Client: The target is NADH-quinone oxidoreductase subunit NuoE from Chloroflexota: MTEEPKQILQGTGKVLKEFSKKKENLVPILQQVQNQLGYIPREAMLEIADYLGIPDMDVYSVVTFYNQFRRNPPGKHSIRVCLGTACHMKGGYIVLDAWKRRLGIEQGGTTPDREFDLDTVACVGCCAMAPVTVVDTEVEGKTSPTRVDGILLSYKLEKEKGSKGKGKGKSKGKAKSKSNG

The starting antibody Fv, numbered sequentially along each chain, is: VH: QVQLVQSGAEVKKPGSSVKVSCKASGGSQQNYGISWVRQAPGQGLEWMGWILPVFGRPNYAQKFQGRVIITADESSNTAYMELNSLKSEDTAVYYCAKARLGFDPDTGILFISPLRIWGQGTMVTVSS VL: DIVLTQTPLSLPVSLGDQASISCRSSQSLLHSNGNNGLHWYLQKPGQSPKLLIYKASSRKSGVPDRFSGSGSGTDFTLKISRVEAEDLGVYFCSQSESSDRITFGAGTKLELK

Consultant: All structures and binding changes here come from a computer model's assessment of predicted interfaces, not from measurements.

Client: The first variant is heavy P105F, replacing a CDR-H3 proline that grazes target V121. What happens?

Consultant: It outperforms the starting design in silico and becomes the current lead. The phenylalanine rests against target R80, V121, V124 and V134. The pose shifts, parting heavy Q30 from target K142 and heavy F103 from target V134, but covering this largely nonpolar patch probably outweighs those losses.

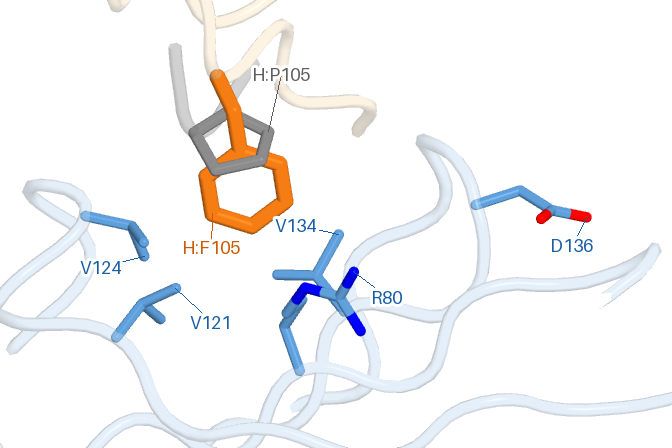
Heavy P105F, with the old side chain gray, the new one orange, and target R80, V121, V124, V134 and D136 blue. Here and below, any dashes link polar atoms that lie close in one sampled model; the discussion ignores those that don't recur across predictions.

Client: What about heavy Q30I, F55L and F103Y with light N35I? Heavy F55 contacts target M129, heavy F103 meets target V124 and shares a backbone hydrogen bond with target T137, and the others lack steady contacts.

Consultant: Predicted binding is stronger, so all four carry forward. Heavy I30 reaches target K142, while heavy Y103 keeps its predecessor's contacts. Heavy L55 skims target A128, light I35 brushes target D136, and heavy V54 loosens from target M129 as the pose shifts. The new isoleucine contacts may help, but no substitution is isolated.

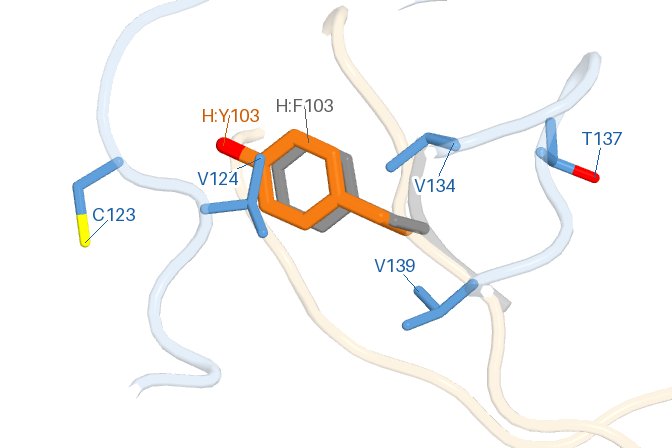
Heavy F103Y with target V124, V134 and T137.

Client: And heavy L110I with F111L? The original residues lie against target C126 and T137, respectively.

Consultant: The pair underperforms the current lead in silico and is dropped. Heavy I110 still meets target C126, but heavy L111 has no steady partner, so leaving target T137 less covered may be the cost.

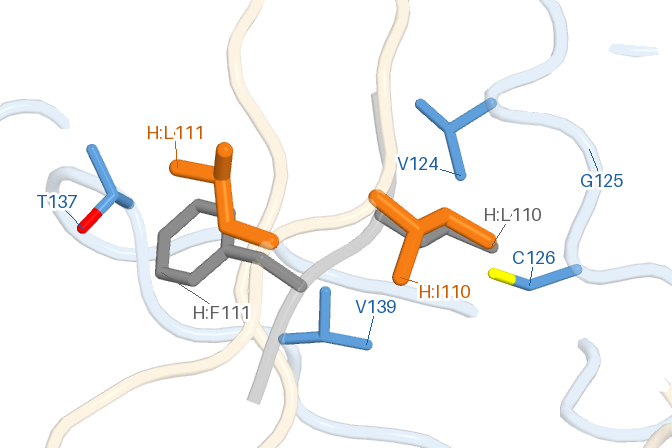
Heavy L110I and F111L with target C126 and T137.

Client: Next come heavy N31I, V54T and F111Y with light I35F. Heavy N31 hydrogen-bonds to target E140 and the G141 backbone, and heavy F111 contacts target T137. Heavy V54 grazes target A128 and M129, and light I35 skims target D136.

Consultant: Predicted binding is much weaker, and the current lead stays. In a shifted pose, heavy T54 meets target G125, heavy Y111 hydrogen-bonds to target T137, and heavy E74 forms a salt bridge with target K142. However, heavy I31 and light F35 lack steady contacts, and heavy R100 loses its bond to the target V139 backbone. The lost hydrogen bonds along that strand plausibly outweigh the gains.

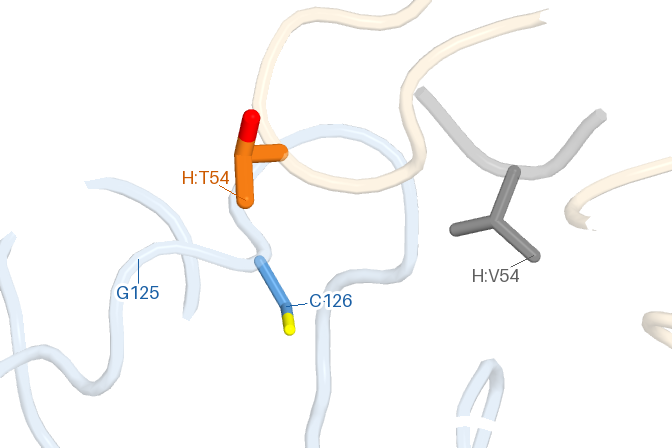
Heavy V54T with target G125 and C126, the old binder overlaid on the new pose.

Client: What does heavy F111D do alone, replacing the ring against target T137?

Consultant: It is predicted to be strongly deleterious and is discarded. The binder cannot be placed reliably, so its contacts are unknown. Besides removing the ring, it may bring a negative charge too near target D136 and E138.

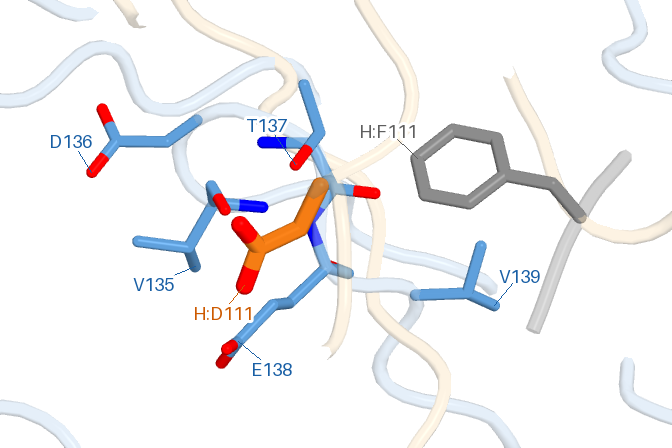
Heavy F111D overlaid on the earlier pose, with target D136, T137 and E138.

Client: How about heavy I30Y and V54L? The isoleucine contacts target K142, while the valine just reaches target A128 and M129.

Consultant: Together they are predicted to be neutral, so neither is kept. The pose shifts and heavy L54 engages target M129 and K142, while heavy Y30 has no steady contact. Gain and loss may cancel.

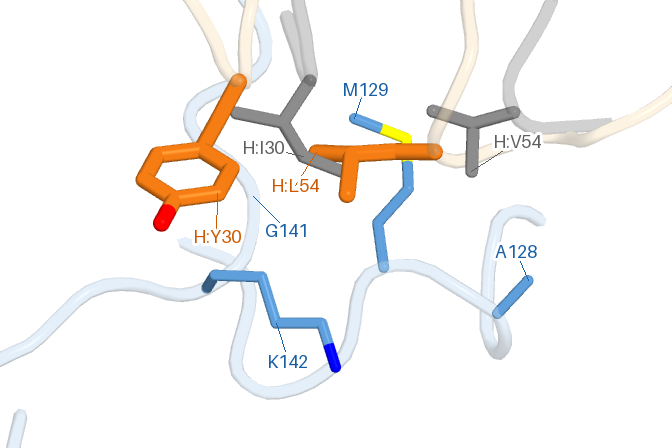
Heavy V54L and I30Y with target A128, M129 and K142.

Client: Then heavy I30L, N31H, L110M and F111S? The first two positions contact target E140, G141 and K142 between them, and the last two meet target C126 and T137.

Consultant: This variant underperforms badly in silico and is set aside. No trustworthy pose emerges to explain why. Disrupting the hydrogen bonds of heavy N31 is one possibility among several.

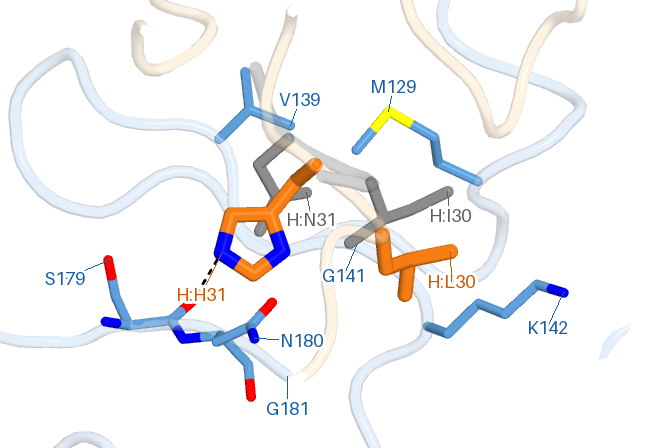
Heavy N31H and I30L with target M129, V139, G141 and K142.

Client: What of light K55Q, whose lysine skims target T137 and E138?

Consultant: Predicted binding is essentially unchanged, and the lysine stays. The glutamine brushes only target T137. A pose shift brings heavy N31 against target G141 and heavy V54 against target M129, but also puts heavy R100 near the similarly charged target R147, perhaps offsetting those gains.

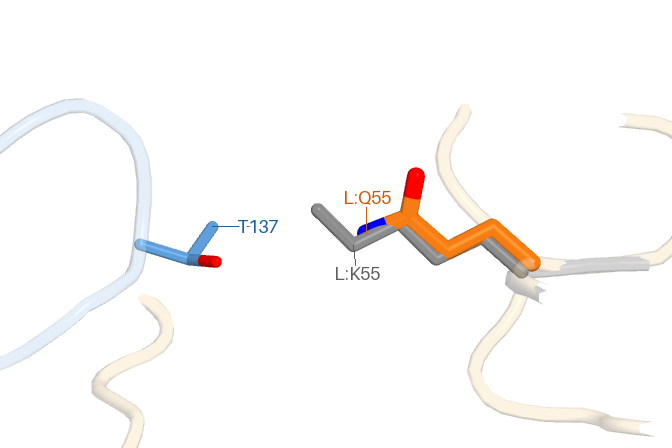
Light K55Q with target T137, the old binder overlaid on the new pose.

Client: And heavy G102T with F111G? The glycine grazes target T137, E138 and V139, and the phenylalanine leans on target T137.

Consultant: The pair is predicted to be beneficial and joins the current lead. Heavy G111 makes no steady contact, but heavy T102 now sits against target T137. The threonine may take over the ring's role, though their separate effects are unknown.

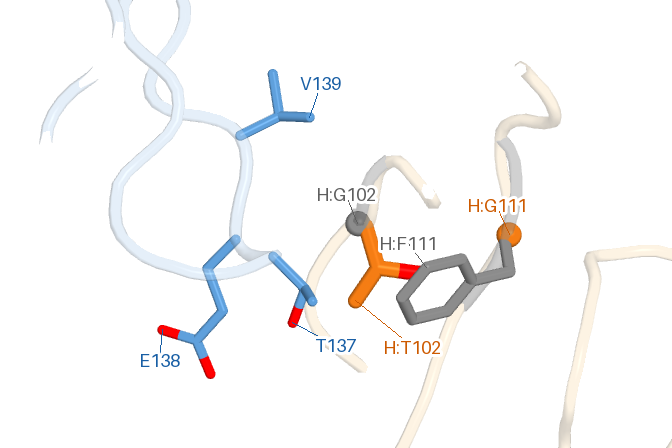
Heavy G102T and F111G with target T137, E138 and V139.

Client: What about heavy L101I? The leucine contacts target M129 and V139, sharing a backbone hydrogen bond with the latter.

Consultant: It matches the current lead in silico and is not adopted. Isoleucine preserves all those interactions, suggesting that either aliphatic shape fits.

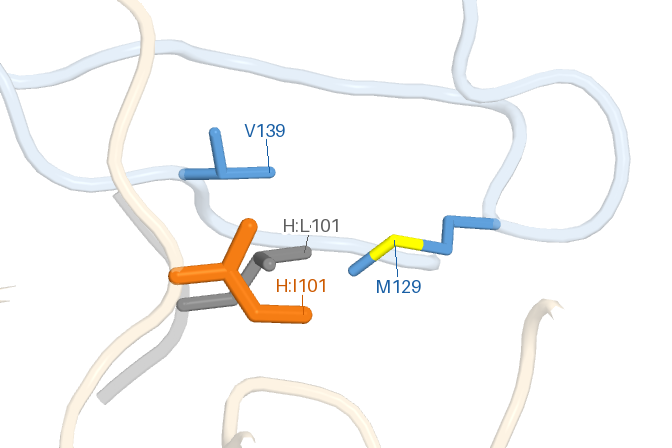
Heavy L101I with target M129 and V139.

Client: Now take heavy V54T, R100S and F105W with light N33L. Heavy R100 forms salt bridges with target E138 and E140 and bonds to the V139 backbone. Heavy V54 meets target M129, heavy F105 covers target R80, V121 and V134, and light N33 grazes target T137.

Consultant: Predicted binding is far weaker, so none is retained. Heavy W105 keeps the ring contacts and adds a hydrogen bond to the target D136 backbone, while heavy T54 and light L33 make only glancing contact. Heavy S100 loses the arginine's interactions, the pose shifts, and heavy N31 loses its bond to target E140. Leaving the glutamates unpaired is the likeliest cause.

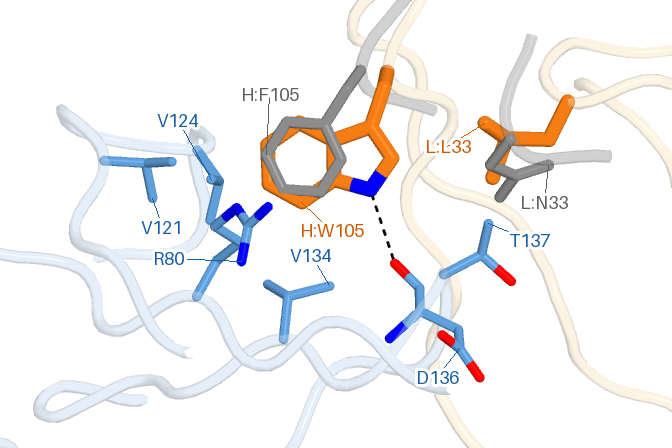
Heavy F105W and light N33L with target R80, V121, V134, D136 and T137.

Client: Suppose heavy L101I, at the position contacting target M129 and V139, accompanies light G37L, where glycine has no steady contact?

Consultant: The combination is predicted to be neutral, leaving the current lead in place. Heavy I101 keeps its contacts and light L37 finds none. As the pose shifts, heavy L55 gains target A128 and M129 while heavy T102 leaves target T137, possibly an even trade.

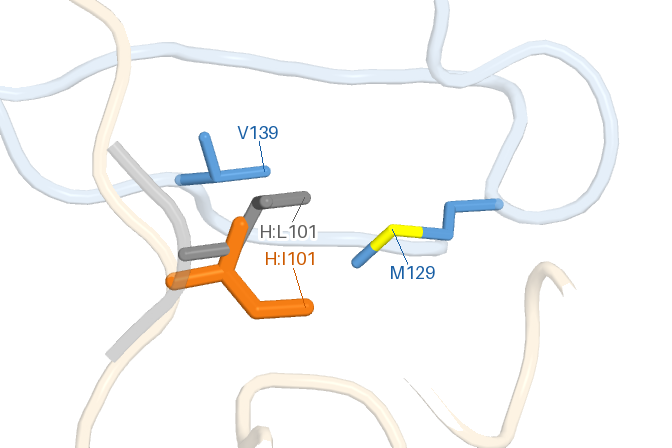
Heavy L101I in this paired variant, with target M129 and V139.

Client: And heavy V54T alone, replacing the valine against target M129?

Consultant: Predicted binding holds about level, and valine stays. The similarly shaped threonine keeps that contact, so it probably does not drive the losses in the earlier combinations containing it.

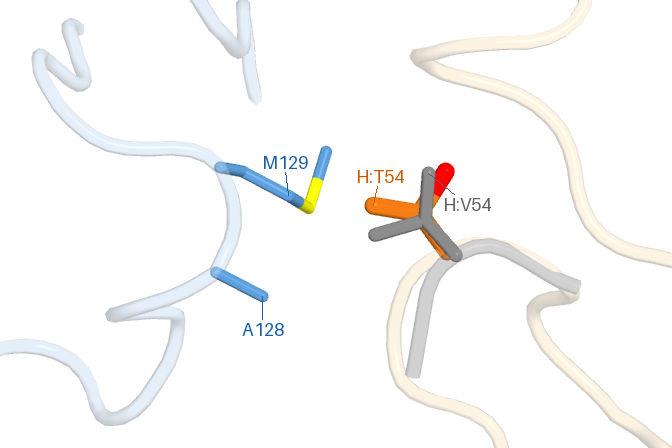
Heavy V54T with target A128 and M129.

Client: How do heavy I30S, N31L and Y103E fare with light S61A? Heavy I30 contacts target M129 and K142, and heavy N31 bonds to target E140 and G141. Heavy Y103 meets target V124, V134 and the T137 backbone, while light S61 skims target K161.

Consultant: They are predicted to be strongly deleterious together and are dropped. Without a dependable pose, the cause is uncertain. Leucine cannot make asparagine's side-chain hydrogen bonds, and glutamate probably suits the target valines poorly.

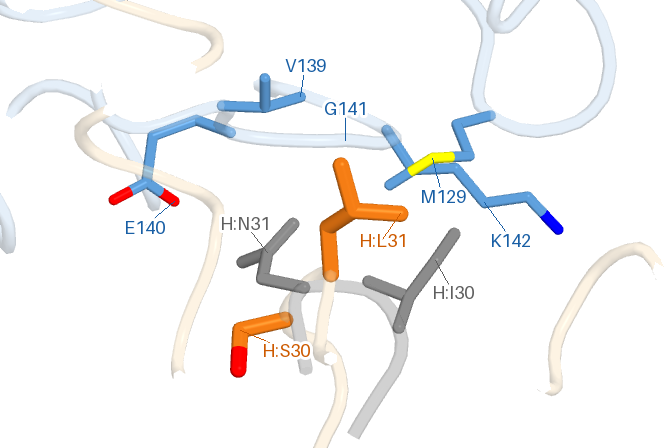
Heavy N31L and I30S overlaid on the earlier pose, with target M129, E140, G141 and K142.

Client: What about heavy R100A, at the arginine engaging target E138, V139 and E140?

Consultant: It underperforms by a wide margin in silico, so arginine stays. Alanine makes no steady contact, and in the shifted pose heavy I30 leaves target M129 and heavy N31 sits less snugly against target E140. This lone substitution suggests that the arginine's charge and reach anchor the interface.

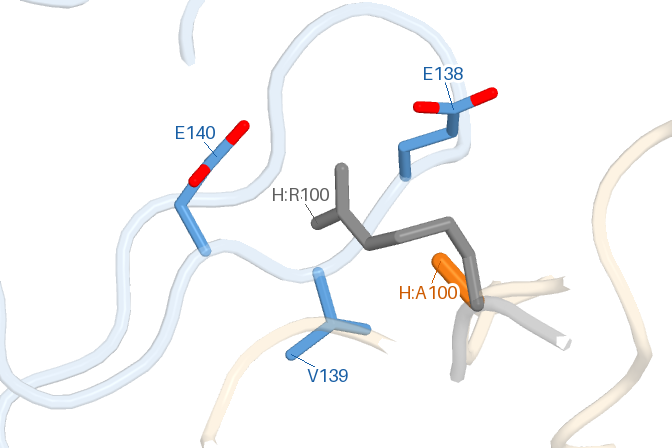
Heavy R100A with target E138, V139 and E140.

Client: And light S58N, where serine has no steady target contact?

Consultant: It is predicted to be neutral and is not kept. Asparagine finds no partner either, which probably explains the indifference.

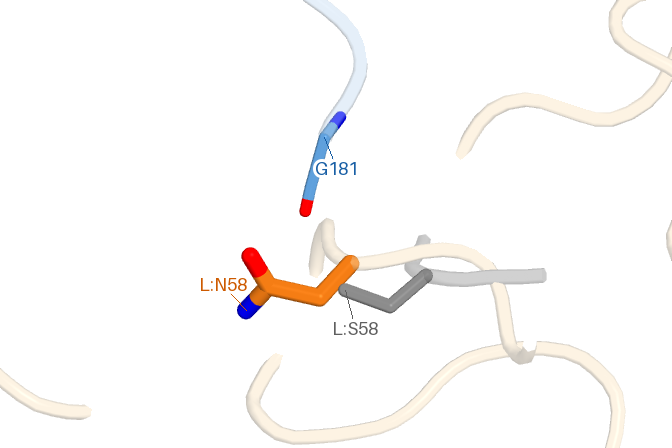
Light S58N with target G181.

Client: Which design is best overall?

Consultant: The one carrying heavy Q30I, F55L, G102T, F103Y, P105F and F111G with light N35I. Its predicted binding is far stronger than the starting design's, with moderate confidence in the modelled interface.

Its sequence is: VH: QVQLVQSGAEVKKPGSSVKVSCKASGGSQINYGISWVRQAPGQGLEWMGWILPVLGRPNYAQKFQGRVIITADESSNTAYMELNSLKSEDTAVYYCAKARLTYDFDTGILGISPLRIWGQGTMVTVSS VL: DIVLTQTPLSLPVSLGDQASISCRSSQSLLHSNGINGLHWYLQKPGQSPKLLIYKASSRKSGVPDRFSGSGSGTDFTLKISRVEAEDLGVYFCSQSESSDRITFGAGTKLELK

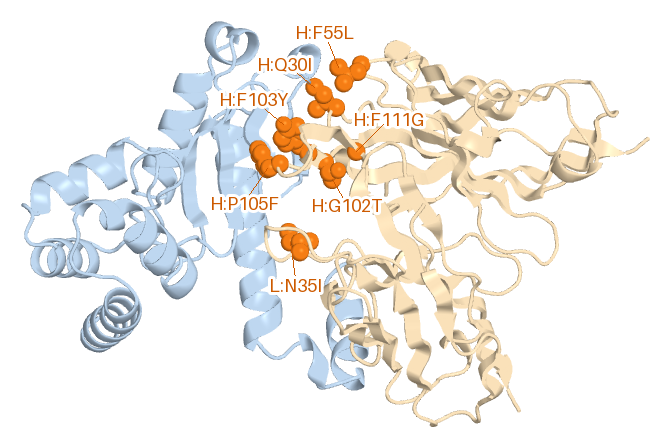
The whole final complex, with the target pale blue, the binder pale orange, and side chains that differ from the start as orange spheres.

Client: What does this target want from a binder?

Consultant: The predictions favor polar anchors along the target strand from E138 to G141: arginine at heavy 100 for the glutamates, and asparagine at heavy 31 for hydrogen bonds, although the latter is only ever changed alongside other positions. The backbones of heavy 101 and 103 pair with target V139 and T137.

Around these, they favor nonpolar cover: aromatics at heavy 103 and 105 over the target V121, V124 and V134 patch, leucine or isoleucine at heavy 101, and aliphatic residues at heavy 30, 52 and 54 around target M129, with threonine tolerated at heavy 54. Heavy L110 covers target C126, light I35 meets target D136, and heavy T102, paired with heavy G111, contacts target T137.

They argue against removing the heavy R100 charge or putting aspartate at heavy 111 and, less directly, against replacing heavy N31 or making heavy 103 acidic.